User: The target is a DUF5063 domain-containing protein from Gammaproteobacteria.

Target sequence: MEVLTRPSPVSDAPCSELVSLVQRYCSLIESSTRGRLHWLPEVAVLLPRLHALIAPLSAAGLGAGHVPPVDLDARFELFSHLRRLLADRDAYWLEFDLASEGDEAMSGSLADDLTDIYCELKAGLCAYDEDPEWALAAWCAGYELHWSRHLLDAERHLSMLIADGRL

Starting minibinder: MTASRARELVEELAERAPSPALRRSLYLVYLALRRSRSAREILRAIEEVLDEYGGEAAELRRRYDEAVAQ

Predicted structure:
């Protein structure tokens, strides 16, 4: 008969890892506002890991359709800061074969993507200690409805920056 | 002007806004139209916000007119 130990996070392993990655993402974005220089390469490594954890949880139906309220003043301040920090690395094109579809290219902003993800994740993180089930459900619902597209666009653009030696 | 440049103008005007309410209104234009391919649509939305705020937006209106005339 084996003696079982009670490891603190093992029974919650996928959720504990998600929360850890959420904490790290928010910390990286916040450190950019304090002038830390290497935040973006760390974000580029982190986002695929975050994606791998959130997508199965969202597909399993943990989300309940709750979207946290947005502090537009704080959101704009972060967006504006990241936009200036990223400079010519911010903008990217979303559609690559416009001749076959005819219209103007649609553009995206890495600062907008990172800000949207941050606001969604931080809101849940602030509530996590009091109501972890709500936080997890909110992240999953937000992923499905809002920030999954920002996550995909950010990963794509960061990959292109790496390939071009501009990260 | 392209849609991308029109969105950059929205951001510039929001940064220069003299009040939080006007800033939020301009930022909401950016957020609502961040997927728009139409510079005309974005510029019209900016004009509607500037008109709503009247004289408070006078400096932003001058900057807007300058950017559009370029």
């Amino acid at each position: 008969m084996e003696v079982l130990t009670r490891p603190s996070p093992v029974s919650d392993a996928p959720c504990s890892e998600l929360v850890s990655l959420v904490q790290r993402y928010c910390s990286l974005i916040e450190s950019s506002t304090r002038g830390r220089l290497h935040w973006l390469p760390e974000v580029a490594v982190l986002l695929p890991r975050l994606h791998a954890l959130i997508a199965p949880l969202s597909a399993a139906g943990l989300g309940a359709g709750h979207v946290p309220p947005v502090d537009l003043d704080a959101r704009f301040e972060l967006f504006s800061h990241l936009r200036r920090l990223l400079a010519d690395r911010d903008a990217y094109w979303l559609e690559f074969d416009l001749a076959s579809e005819g219209d103007e290219a649609m553009s995206g902003s890495l600062a907008d993507d990172l800000t949207d993800i941050y606001c969604e994740l931080k809101a849940g993180l602030c509530a996590y200690d009091e109501d972890p089930e709500w936080a997890l459900a909110a992240w999953c619902a937000g992923y499905e409805l809002h920030w999954s597209r920002h996550l995909l666009d950010a990963e794509r653009h960061l990959s292109m920056l790496i390939a071009d030696g501009r990260l | 002007m392209t849609a991308s440049r029109a969105r950059e103008l929205v951001e510039e005007l929001a940064e220069r806004a003299p009040s939080p309410a006007l800033r939020r209104s301009l930022y909401l234009v950016y957020l609502a139209l961040r997927r728009s391919r139409s510079a005309r649509e974005i510029l019209r939305a900016i004009e509607e916000v500037l008109d709503e705020y009247g004289g408070e937006a006078a400096e932003l209106r001058r900057r807007y007119d300058e950017a559009v005339a370029q």

Model: All structures and binding effects here are predictions, not measurements, and may be mistaken.

User: True or false: Arg24Lys in the binder strengthens predicted binding to the target.

Model: False; predicted binding gets much weaker. Arg24, on the binder's second helix, lies against target Leu72 and forms a salt bridge with Asp73. With lysine, no reliable complex emerges. The charge is retained, so arginine's reach or broad guanidinium group probably matters.

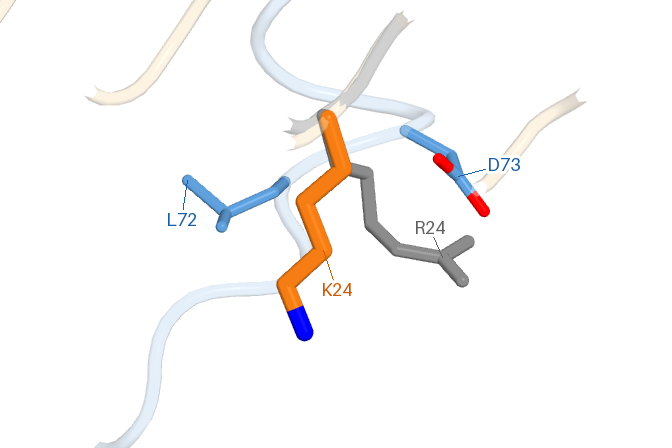
Arg24Lys overlaid on the parent's pose near Leu72 and Asp73, with the old side chain gray, the new one orange and target residues blue. These views use one predicted model apiece and draw its polar contacts as dashes; some don't hold up in repeat predictions, and the text doesn't count them.

User: Is the Leu31Gln variant expected to bind less well than the parent?

Model: Yes, far weaker binding is predicted. Leu31, also on the second helix, rests against target Arg75, whereas the variant has no dependable placement. A polar amide may be a poor partner for the hydrocarbon stretch of that arginine.

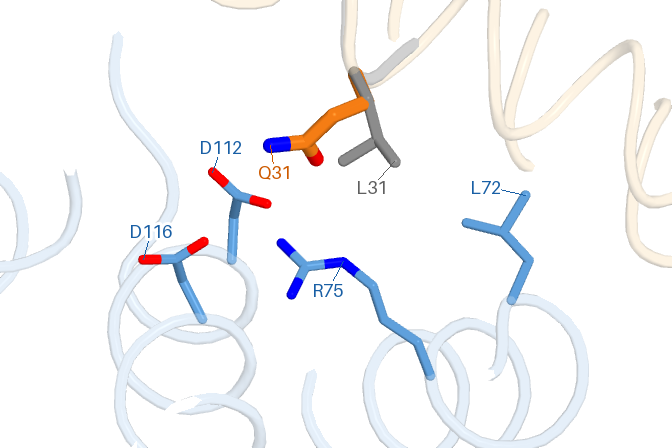
Leu31Gln overlaid on the parent's pose, with target Leu72, Arg75, Asp112 and Asp116.

User: Can the Tyr27Asp variant out-bind the parent?

Model: No, it is predicted to fall far short. Binder Tyr27 nestles among target Leu72, Arg75, Phe76 and Phe79 and hydrogen-bonds to Arg75. Aspartate leaves the pose uncertain, plausibly because a small charged group cannot replace a ring in this largely hydrophobic patch.

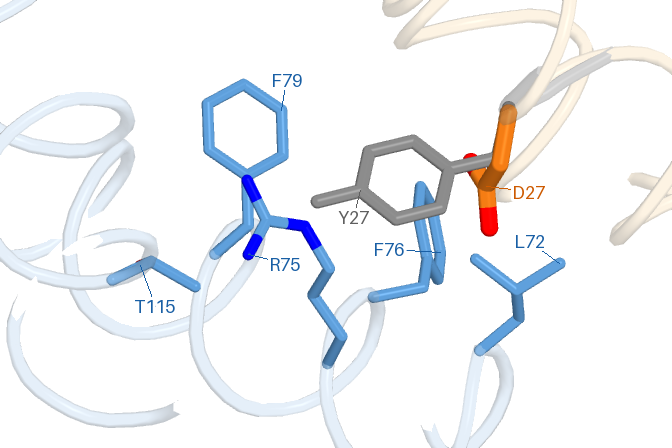
Tyr27Asp overlaid on the parent's pose, with target Leu72, Arg75, Phe76 and Phe79.

User: What consequence does Arg37Tyr have for binding?

Model: Modelled binding becomes much weaker. Arg37, in a binder loop, pairs with target Glu95 and touches Met106. The variant cannot be placed with confidence; losing a flexible, positive side chain beside an acidic target loop may be why.

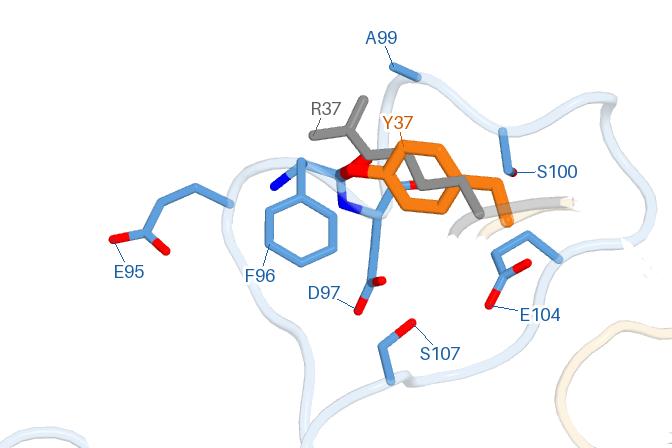
Arg37Tyr, with target residues including Glu95, Phe96, Asp97 and Glu104.

User: If you tried Arg23Lys, what outcome would you anticipate?

Model: A steep decline in predicted binding. Arg23, on the binder's second helix, forms a salt bridge with target Asp73 and leans on Phe76. Lysine yields no convincing pose, suggesting that arginine's flat tip serves the acid and the ring better than an amine does.

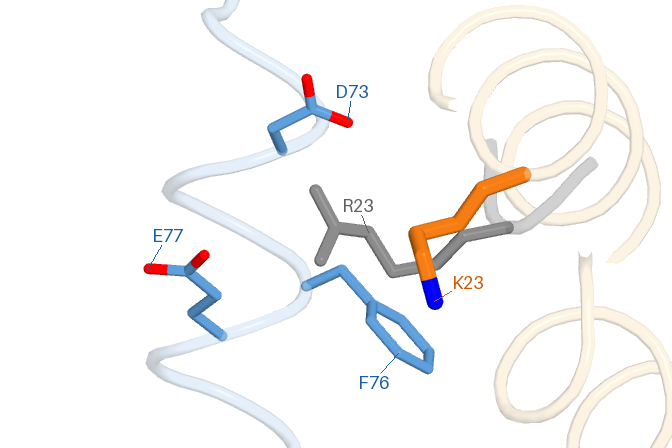
Arg23Lys, with target Asp73, Phe76 and Glu77.

User: How would you characterise the impact of Arg7Lys on the bound state?

Model: The bound state is predicted to be stabilised. On the binder's first helix, Arg7 only grazes target Ser107, while Lys7 hydrogen-bonds to both its backbone and its side chain. The shorter residue seems to fit that spacing better. This variant becomes the parent.

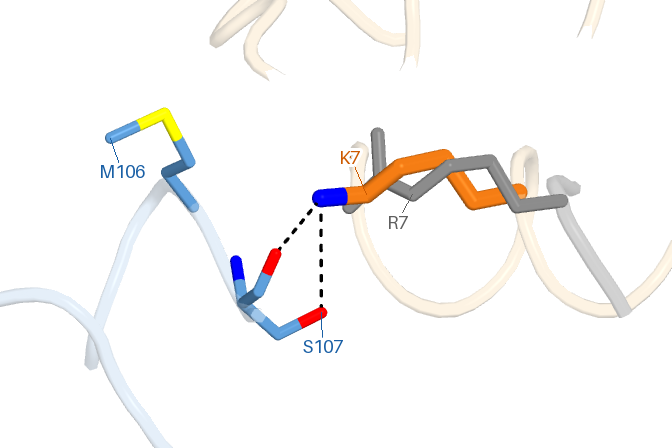
Arg7Lys, with target Met106 and Ser107.

User: True or false: adding Ser4Glu strengthens predicted binding.

Model: False; computed binding is essentially unchanged. Binder Ser4 already touches target Trp93 and hydrogen-bonds to Ser107. Glutamate adds packing against Met106 and Ser107 and a bond to the latter's backbone, but binder Glu11 and Tyr30 lose contact with target Phe79 and Asp112, respectively. Gains and losses may cancel, and Ser4 stays.

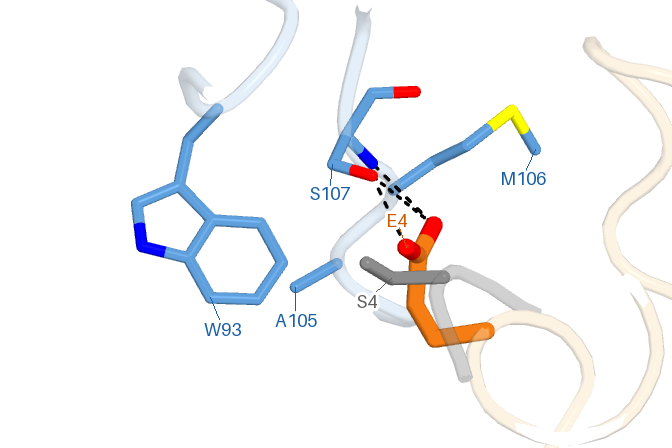
Ser4Glu, with target Trp93, Ala105, Met106 and Ser107.

User: Would the Tyr27Trp variant be expected to bind less well than the parent?

Model: Yes, much weaker binding is expected. Tyrosine fits against target Leu72, Phe76 and Phe79 while hydrogen-bonding to Arg75; tryptophan gives no trustworthy arrangement. Together with the aspartate result, this suggests that the site needs tyrosine's particular shape or hydroxyl.

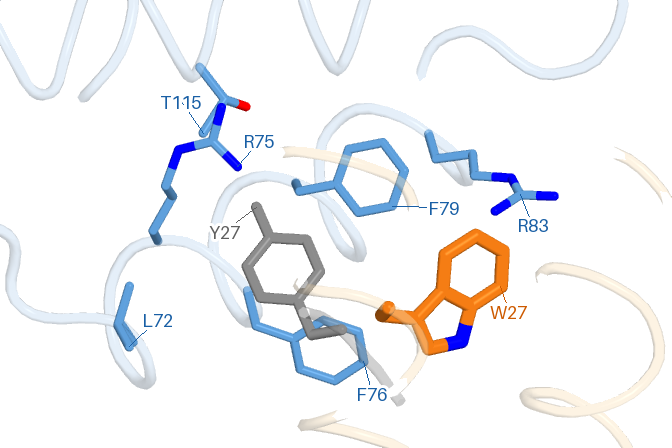
Tyr27Trp, with target residues including Leu72, Arg75, Phe76 and Phe79.

User: Can the Arg23Met variant out-bind the parent?

Model: No, its predicted binding falls far short, and its pose is unresolved. Methionine could in principle cover target Phe76 as arginine does, but cannot form the salt bridge with Asp73. Given the lysine result, neither charge nor a long nonpolar chain alone appears sufficient.

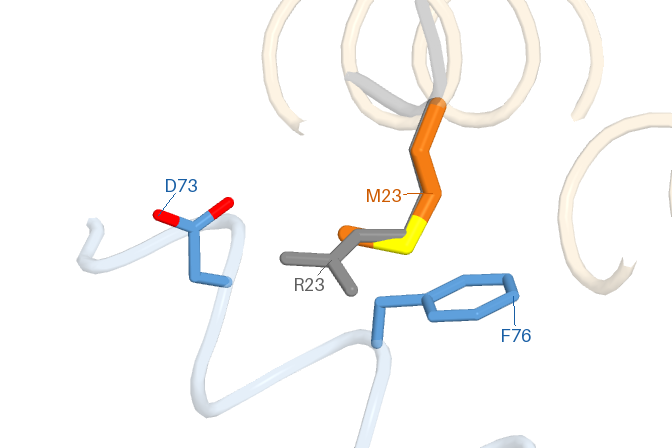
Arg23Met overlaid on the parent's pose, with target Asp73 and Phe76.

User: What does Leu28Glu do to binding?

Model: Essentially nothing, by prediction. Both side chains touch target Leu72 from the binder's second helix, though binder Arg35 loses contact with target Leu94. Glutamate's methylene groups may supply all the packing needed here. The parent keeps Leu28.

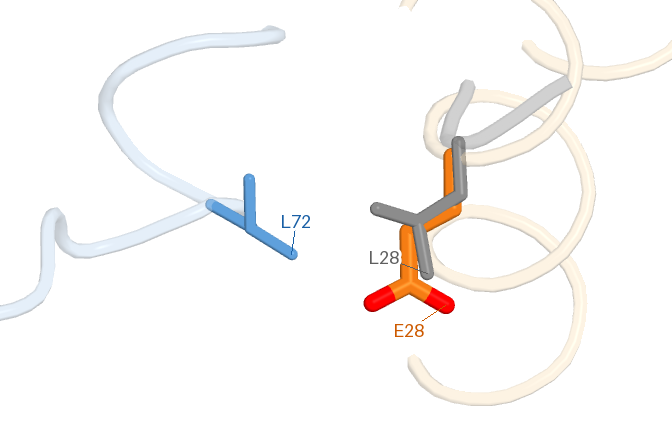
Leu28Glu, with target Leu72.

User: What would you anticipate from Tyr30Thr?

Model: A large drop in computed binding. Binder Tyr30 spans target Phe79 and Asp112, and with threonine no clear binding mode appears. The short, branched side chain probably cannot cover that distance, and may also suit the helix less well.

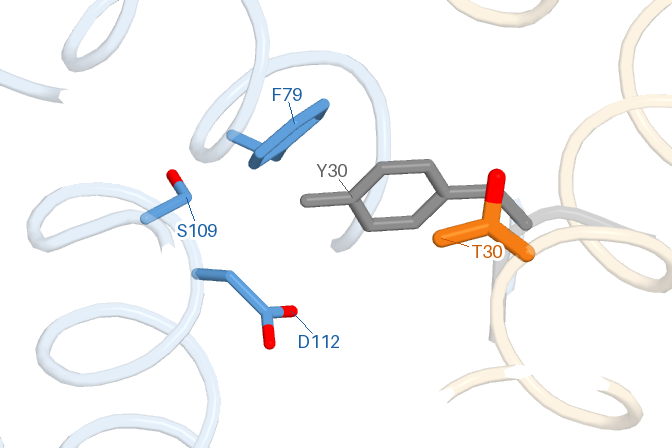
Tyr30Thr overlaid on the parent's pose, with target Phe79, Ser109 and Asp112.

User: How does Glu11Arg affect the bound state?

Model: Its predicted stability is about the same. Both residues lie against target Phe79 and Arg83, but the salt bridge to Arg83 gives way to neighbouring positive charges. Binder Glu8 pairs with Arg83 instead, perhaps compensating for this and for other losses, including the hydrogen bond from binder Glu15 to target Ser80. The mutation is not kept.

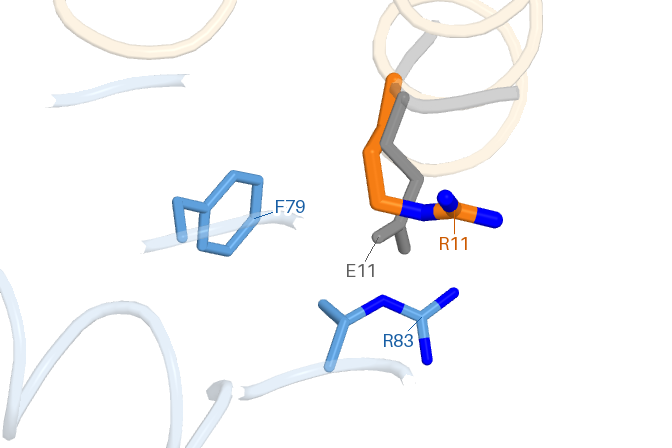
Glu11Arg, with target Phe79 and Arg83.

User: True or false: Arg37Ser strengthens predicted binding.

Model: False; modelled binding gets weaker. In this parent, Arg37 rests on target Met106, whereas serine merely brushes Phe96. Binder Ser4 gains contact with target Ala105, but binder Lys7 loses its bond to the target's Ser107 backbone, and binder Arg34 its salt bridge with target Asp116. Arginine may help seat the surrounding interface.

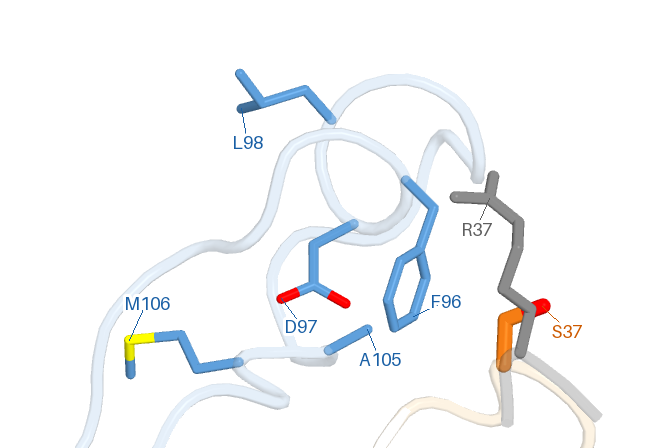
Arg37Ser, with target residues including Phe96, Ala105 and Met106.

User: With Lys7 now present, is the Arg23Lys variant expected to bind less well than the parent?

Model: Yes, far weaker binding is again predicted. Arginine's hold on target Asp73 and Phe76 gives way to an uncertain pose, so the hydrogen bonds from binder Lys7 apparently cannot make up for it.

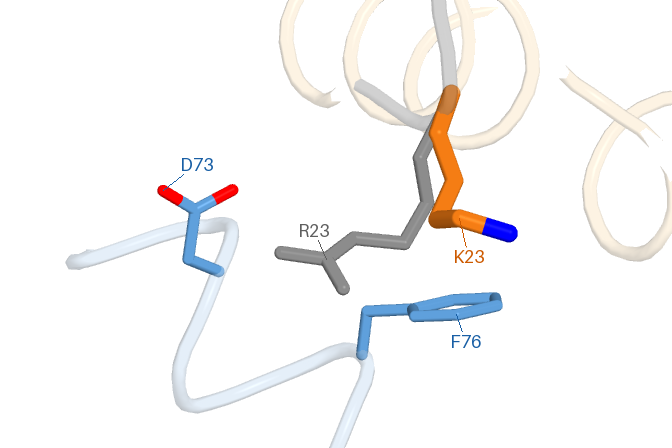
Arg23Lys, with target Asp73 and Phe76.

User: Can the Arg35Trp variant out-bind the parent?

Model: No, it is computed to bind much more weakly. In the parent's loop, Arg35 touches target Leu94 and Met106 and forms salt bridges with Asp113 and Asp153. The variant has no reliable pose, plausibly because a bulky, neutral ring cannot replace those charge pairs.

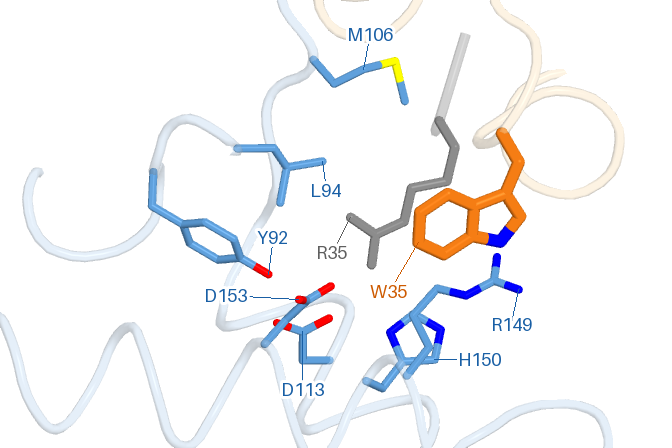
Arg35Trp, with target residues including Leu94, Met106, Asp113 and Asp153.

User: What consequence does Glu11Val have for binding?

Model: Predicted binding becomes stronger. Valine keeps the packing against target Phe79 and Arg83, and binder Glu15 takes over the salt bridge to Arg83, although binder Arg34 loses its hydrogen bond to target His150. Since arginine is also tolerated here, an acid seems dispensable, and a compact nonpolar group may suit Phe79 better. Val11 is carried forward.

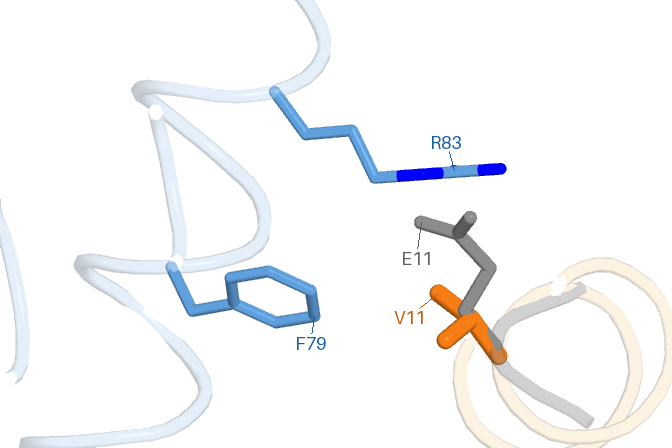
Glu11Val, with target Phe79 and Arg83.

User: Which design ranks highest overall?

Model: The variant carrying Arg7Lys and Glu11Val, which has a confidently modelled interface and is predicted to bind far better than the start.

Its sequence: MTASRAKELVVELAERAPSPALRRSLYLVYLALRRSRSAREILRAIEEVLDEYGGEAAELRRRYDEAVAQ

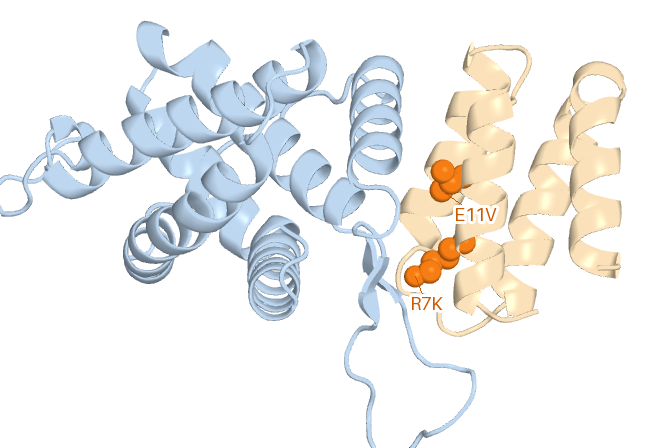
The whole final complex, with the target pale blue, the binder pale orange, and binder Lys7 and Val11 as orange spheres.

User: What does this target want from a binder?

Model: The predictions favor a second helix with arginines at 23 and 24 to pair with target Asp73, tyrosines at 27 and 30 along the target's Phe76 and Phe79 patch, and leucine at 31 against target Arg75. In the binder's loop, they favor arginines at 35 and 37, near target Met106 and several acidic residues. Binder Arg34 also forms salt bridges, though no variant tests it.

On the first helix, they favor lysine at 7 to hydrogen-bond with target Ser107, and valine at 11 against target Phe79, with a nearby acid to meet Arg83. Binder positions 4 and 28 accept glutamate without predicted gain.

The changes to avoid, by prediction, are shrinking either tyrosine, making position 31 polar, and trading the loop arginines at 35 and 37 for aromatics or, at 37, serine. Even seemingly conservative swaps, lysine at 23 or 24 and tryptophan at 27, carry a large computed cost.